# A nanobody against a helical face of a DUF1657 protein

The nanobody covers a helical surface on a DUF1657 domain-containing protein from Eubacteriales. This surface is mostly polar, with glutamine, asparagine and serine surrounding a glutamate and some leucine side chains. All structures and binding outcomes here are computed predictions, with no measured affinities behind them.

Target sequence: MQQNQGKNAKQHVQDVQSKLQNSTNCLNQALNSVEKPQNRQKIQNTLNSVESALNSVNSTLSNYQE

Starting nanobody: QVQLQESGGGLVQAGGSLRLSCTTSGFTTIILTMSWFRQAPGEEREFVGAIRVVLGTRYYADSVKGRFTISRDNAKNTFYLQMNSLKTEDTAVYYCAAAPVVLPESPRPEGYDYWGQGTQVTVSS

Structure prediction before any mutation:
């Protein structure tokens, strides 16, 4: 695993927050084109997992100890 | 600085419609729950509705279900409350509130970290 130059651990967590937000956008786009109900349900389950991750990341950043 | 700004309030006749806006700015974390509350004179703040921002799931108080709709602008940072078939009992100051956590259905006001200043809605008969 390579560390990005010039970022500390908190900044990496902030990057994860941005990536999770982008994942939400992509998953919503997937929901717009999905045809089968089974696949729609799987995509919705994935969105729920992303929401849980964002909840955790928000908590980590708000309680972050340097 | 974190800010929520409501707009769109006003005077409307019963049976009419109004759309409130809540613009958010200055957040360093992502809002996960956004809600509308209202307060009539001499009463406590009443839950109107909420949206789980990631899932898009929306919840409404029974008194407004079927008449009010929460939506979000695709350009982000703005949430709406579309109020249709307004009644005189809908007269109140309407507040938007936001939290960086997922809150339960019909959350109490104490669960929200950020509040707007309110916008008056008056429904005349």
């Amino acid at each position: 695993m390579q560390q990005n130059q010039g970022k500390n651990a908190k900044q990496h967590v902030q990057d994860v927050q941005s990536k999770l937000q982008n994942s939400t956008n992509c998953l919503n786009q997937a929901l717009n084109s999905v045809e089968k109900p089974q696949n729609r349900q799987k995509i919705q389950n994935t969105l729920n997992s992303v929401e849980s991750a964002l909840n955790s990341v928000n908590s980590t950043l708000s309680n972050y100890q340097e | 600085q974190v800010q929520l700004q409501e707009s769109g309030g006003g005077l409307v006749q019963a049976g009419g419609s109004l759309r409130l806006s809540c613009t958010t700015s200055g957040f360093t974390t992502i809002i996960l729950t956004m809600s509308w509350f209202r307060q009539a004179p001499g009463e406590e703040r009443e839950f109107v509705g909420a949206i789980r921002v990631v899932l898009g799931t929306r919840y409404y108080a029974d008194s407004v279900k079927g008449r009010f709709t929460i939506s979000r602008d695709n350009a982000k940072n703005t949430f709406y409350l579309q109020m249709n078939s307004l009644k005189t009992e809908d007269t109140a100051v309407y507040y938007c509130a936001a939290a960086p956590v997922v809150l339960p259905e019909s959350p109490r006001p104490e669960g929200y970290d950020y509040w707007g200043q309110g916008t008056q809605v008056t429904v005349s008969s």

Residues are numbered sequentially along each chain, without an antibody numbering scheme. Each round makes a mutation in the template, meaning the best nanobody so far, and is judged against it.

## CDR2 and CDR1 along the target's L47 to N55 stretch

The first round makes V54R in CDR2, where valine rests against target E51. The variant is a far poorer predicted binder. No reliable pose emerges, but a long, charged side chain probably fits badly here, even with a glutamate nearby.

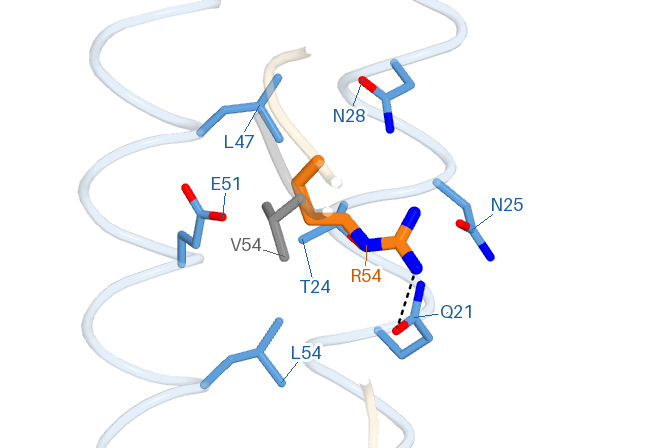
V54R, with the old side chain gray, the new one orange, and target residues including T24, L47, E51 and L54 blue. Here and below, any dashes link polar atoms that lie close in one sampled model; the text goes by what most predictions agree on, which may be fewer bonds.

L55I alters the neighboring leucine, which lies against target L47, N48 and E51. The mutation is predicted to boost binding and enters the template. Isoleucine touches the same residues, so the gain may come from a better fit when the side chain branches closer to the backbone.

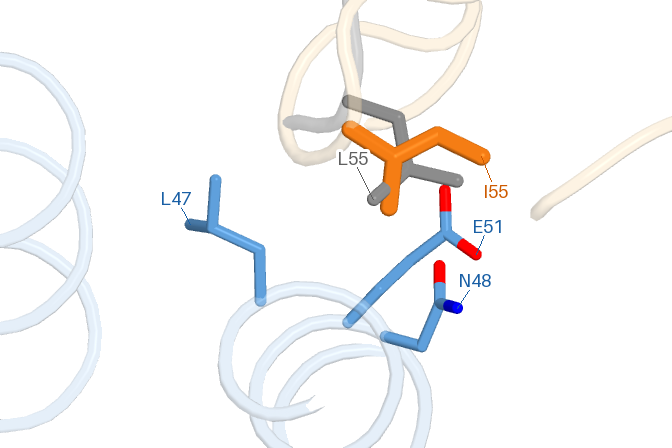
L55I beside target L47, N48 and E51.

In CDR1, L32P replaces a leucine that contacts target L54 and N55. Predicted binding diminishes sharply. The complex cannot be modelled with confidence; proline probably gives up the leucine's nonpolar reach and may also distort the loop.

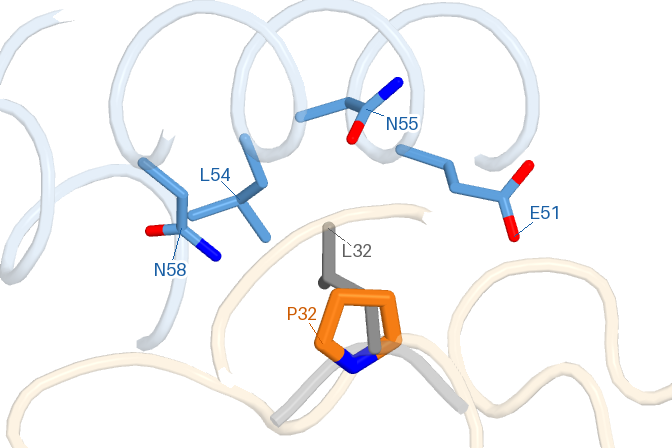
L32P, overlaid on the template's pose, with target E51, L54, N55 and N58.

## CDR3 and CDR2 around target E51

V102Q changes a CDR3 valine that sits against target E51 and N55 and hydrogen bonds to N55 through its backbone. The result is a poorer predicted binder. Glutamine still touches E51 and forms a hydrogen bond to it, but the N55 contacts disappear, apparently an unfavorable trade.

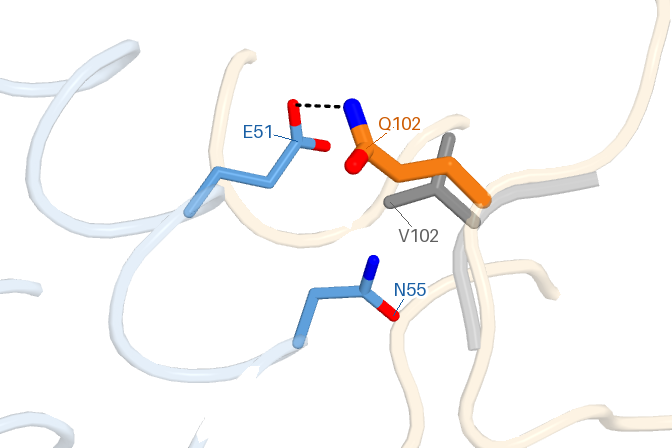
V102Q with target E51 and N55.

V102I lengthens that same valine, next to target E51 and N55, by one carbon. This is predicted to be harmless but no real help, so valine stays. Isoleucine preserves the contacts, backbone hydrogen bond included, suggesting room for a slightly larger aliphatic group.

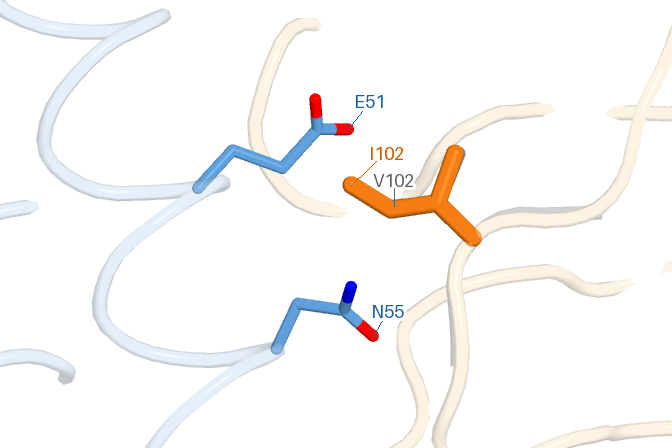
V102I with target E51 and N55.

R52Y swaps the CDR2 arginine that forms a salt bridge with target E51 for tyrosine. The mutation is predicted to be very harmful. It leaves the nanobody's placement uncertain, most likely because a neutral ring cannot replace the charge pairing.

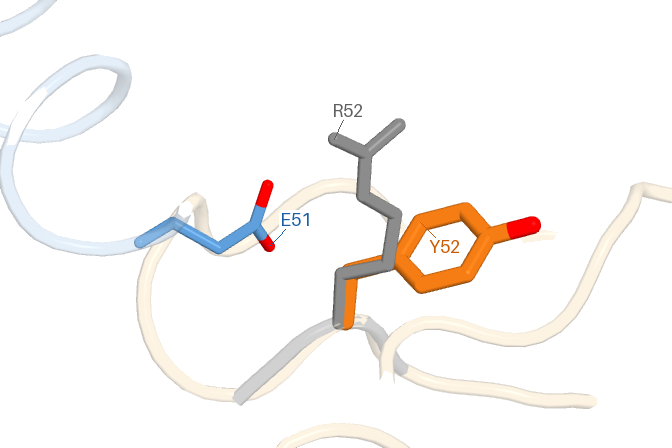
R52Y, overlaid on the template's pose, with target E51.

I55W puts tryptophan where the nanobody's isoleucine meets target L47, N48 and E51. This makes a much poorer predicted binder. There is no trustworthy pose to inspect, but since leucine and isoleucine are both accommodated, the rigid ring is probably too bulky.

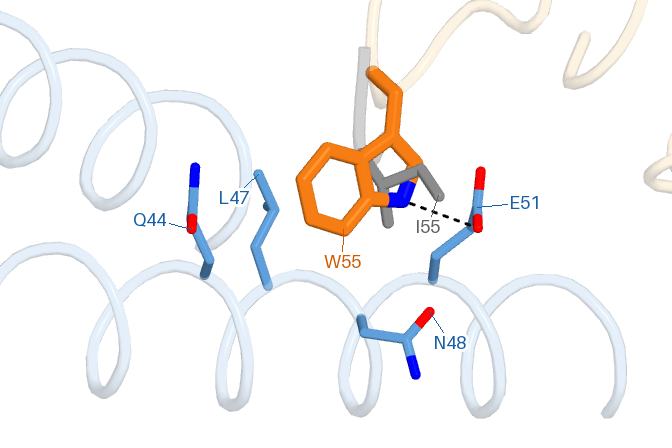
I55W near target Q44, L47, N48 and E51.

## CDR3 along the target's N55 to S62 stretch

V101Q replaces a CDR3 valine that only grazes target N55. The mutation is predicted to be helpful and is carried forward. Glutamine reaches target S59, and its longer, polar side chain plausibly suits this patch of amides and hydroxyls better.

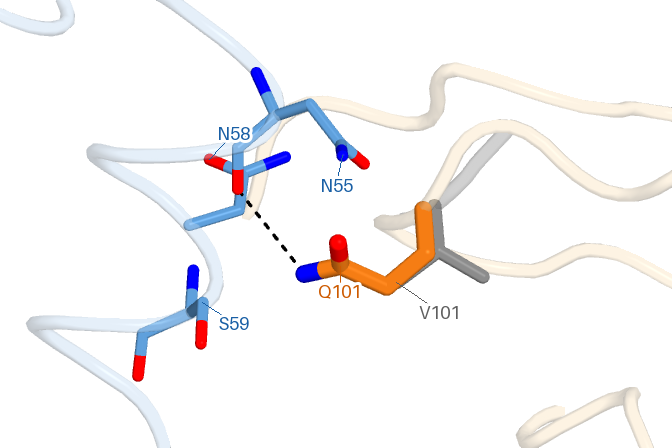
V101Q with target N55, N58 and S59.

Next door, P100K exchanges a proline whose backbone hydrogen bonds to target N58. The variant is a better predicted binder and becomes the template. Lysine keeps that bond and adds a hydrogen bond to target S62, which seems to outweigh a lost contact between binder I30 and target Q17.

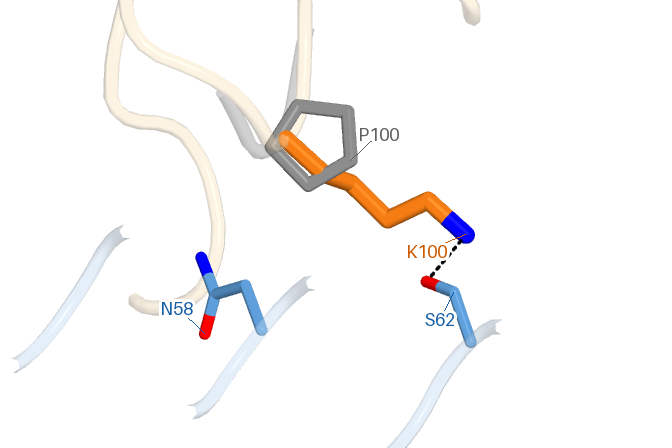
P100K with target N58 and S62.

V102H returns to the valine lying against target E51 and N55. It is predicted to diminish binding greatly. Histidine retains the backbone hydrogen bond to N55 but loses the close fit against both residues. Taken with glutamine and isoleucine, this suggests that the site prefers a branched aliphatic side chain to a polar one.

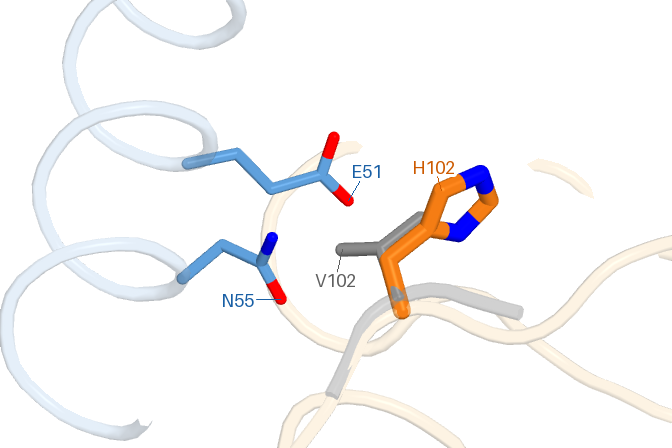
V102H with target E51 and N55.

## Polar contacts with target E51, N58 and S62

R52Y is tried again, now with binder K100 and Q101 in place and the arginine still paired with target E51. The variant is again a far poorer predicted binder. No dependable pose is found, so the new CDR3 contacts apparently cannot make up for the salt bridge.

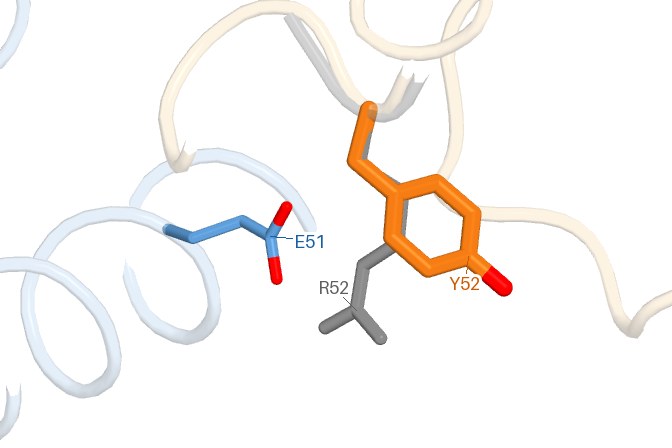
R52Y, overlaid on the updated template's pose, with target E51.

I30S changes a CDR1 isoleucine whose contact in this template is a backbone hydrogen bond to target N58. The mutation is predicted to be severely harmful, and the bound arrangement becomes uncertain. The contacts do not explain this, since serine has the same backbone; the nonpolar side chain may help shape the loop.

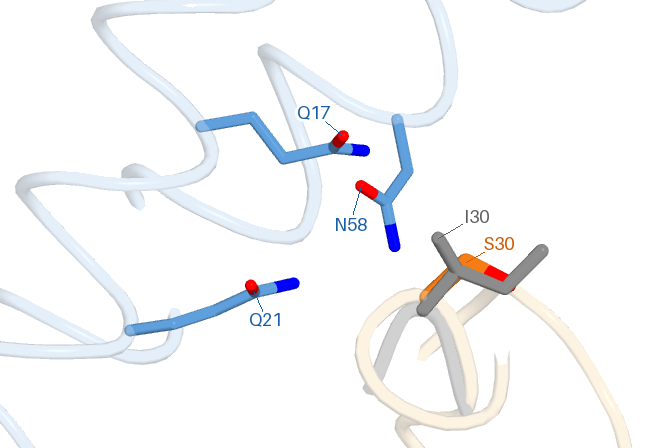
I30S, overlaid on the template's pose, with target Q17, Q21 and N58.

K100L replaces the lysine that hydrogen bonds to target S62 and, through its backbone, to N58. Predicted binding diminishes, so lysine stays. Leucine keeps the backbone bond but has no polar tip for S62. That loss probably matters more than the contacts gained elsewhere, by binder T29 with target N58 and by binder I30 with target Q21 and L54.

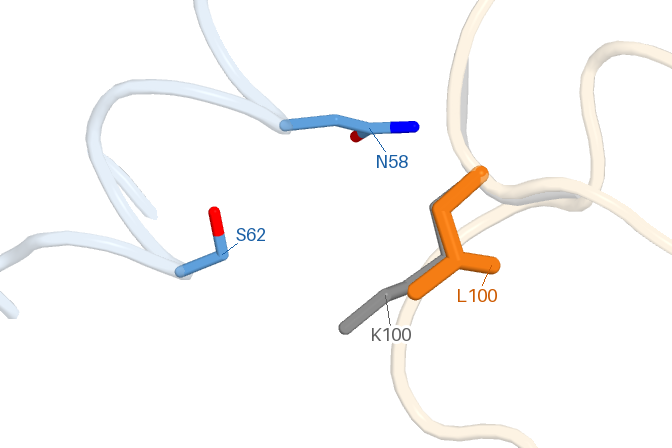
K100L with target N58 and S62.

## The loops around target E51, L54 and N55

V54I enlarges the CDR2 valine, which in this template touches target T24, L47 and E51. The effect on predicted binding is about neutral, and valine is retained. Isoleucine keeps these contacts and also reaches target L54. The site seems to accept modest nonpolar growth without rewarding it.

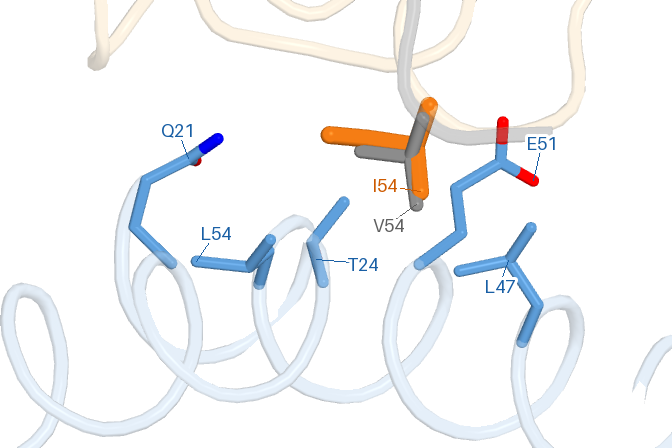
V54I among target Q21, T24, L47, E51 and L54.

Q101D alters the CDR3 glutamine, which now hydrogen bonds to the side chain and backbone of target N55 while resting against S59. A far poorer predicted binder results. Aspartate instead touches and hydrogen bonds to target N48, about two helical turns away, implying a shifted pose. A shorter, charged side chain with no hydrogen bond donor probably cannot hold the glutamine's place.

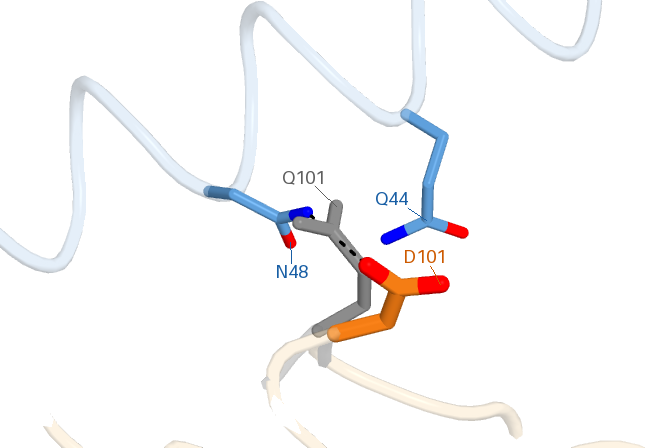
Q101D, with the template overlaid on the variant's pose, near target Q44 and N48.

L32T puts threonine in place of the CDR1 leucine that meets target L54 and N55. This is predicted to diminish binding steeply. As with proline, no convincing pose remains, which points to a need for leucine's length and nonpolar surface.

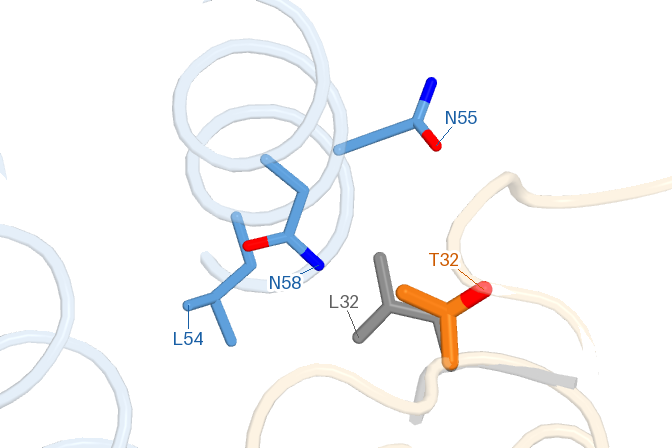
L32T, overlaid on the template's pose, with target L54, N55 and N58.

R52T substitutes threonine for the arginine salt-bridged to target E51. The mutation is predicted to be highly harmful. Threonine makes only glancing contact with the glutamate. With both a small and a large neutral residue faring badly, the missing long, positive side chain is the likely cause.

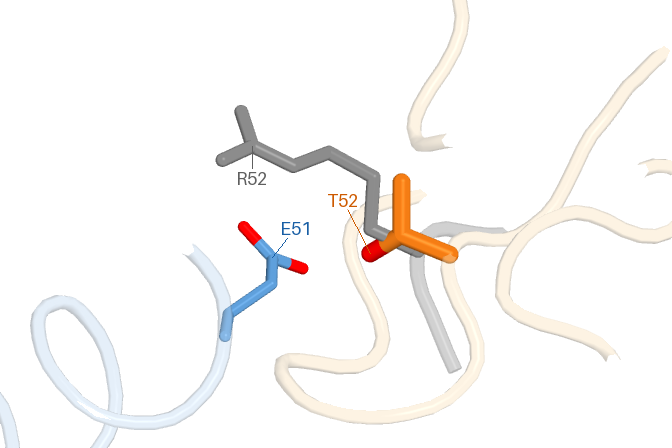
R52T with target E51.

## CDR1 near target Q17 and N58

I30V trims a carbon from the isoleucine whose backbone bonds to target N58. Predicted binding is essentially unchanged, and the template keeps isoleucine. Valine maintains the bond and touches target Q17. Set beside serine, this suggests that a branched, nonpolar character matters more than exact length.

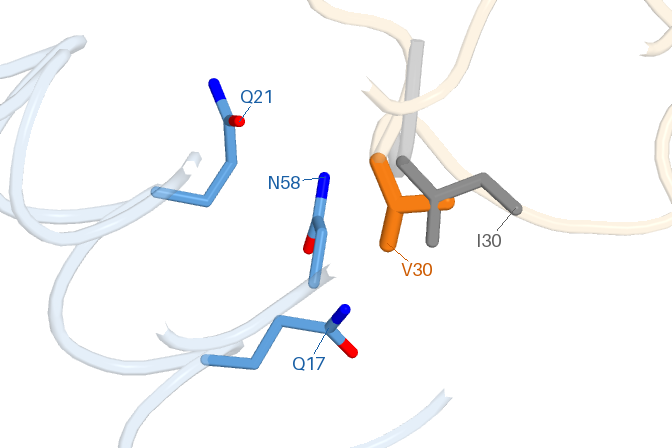
I30V with target Q17, Q21 and N58.

## The interface as a whole

The best design overall carries L55I+P100K+V101Q. It is a far better predicted binder than the starting nanobody, although confidence in its modelled interface is only moderate.

Final nanobody: QVQLQESGGGLVQAGGSLRLSCTTSGFTTIILTMSWFRQAPGEEREFVGAIRVVIGTRYYADSVKGRFTISRDNAKNTFYLQMNSLKTEDTAVYYCAAAKQVLPESPRPEGYDYWGQGTQVTVSS

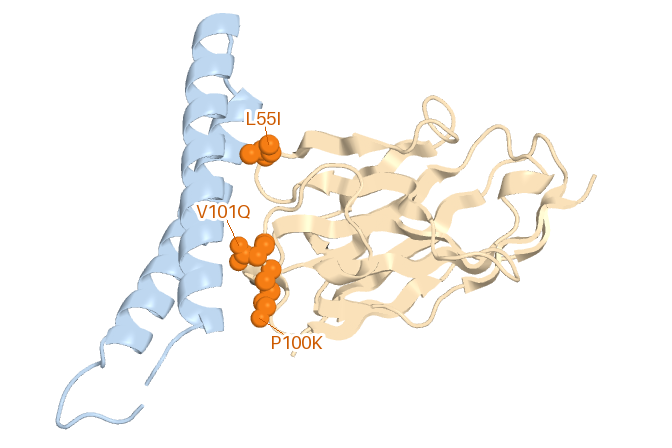
The whole final complex, with the target pale blue, the nanobody pale orange and the side chains changed by L55I+P100K+V101Q as orange spheres.

The predictions favor a salt bridge from binder R52 to target E51, surrounded by aliphatic side chains. On the binder, that means valine or isoleucine at 54 and 102, isoleucine over leucine at 55, and leucine at 32 to cover target L54 and N55. Binder position 30 takes isoleucine or valine, beside the unvaried T29, which hydrogen bonds to target Q21 in the final model.

Farther along the helix, the predictions favor long, polar side chains: binder Q101 for target N55 and S59, and binder K100 for target S62. Backbone hydrogen bonds also tie binder positions 30 and 100 to target N58, and binder position 102 to target N55.

The binder changes predicted to be worth avoiding are tyrosine or threonine at 52, arginine at 54, tryptophan at 55, proline or threonine at 32, serine at 30, glutamine or histidine at 102, aspartate at 101, and leucine in place of lysine at 100.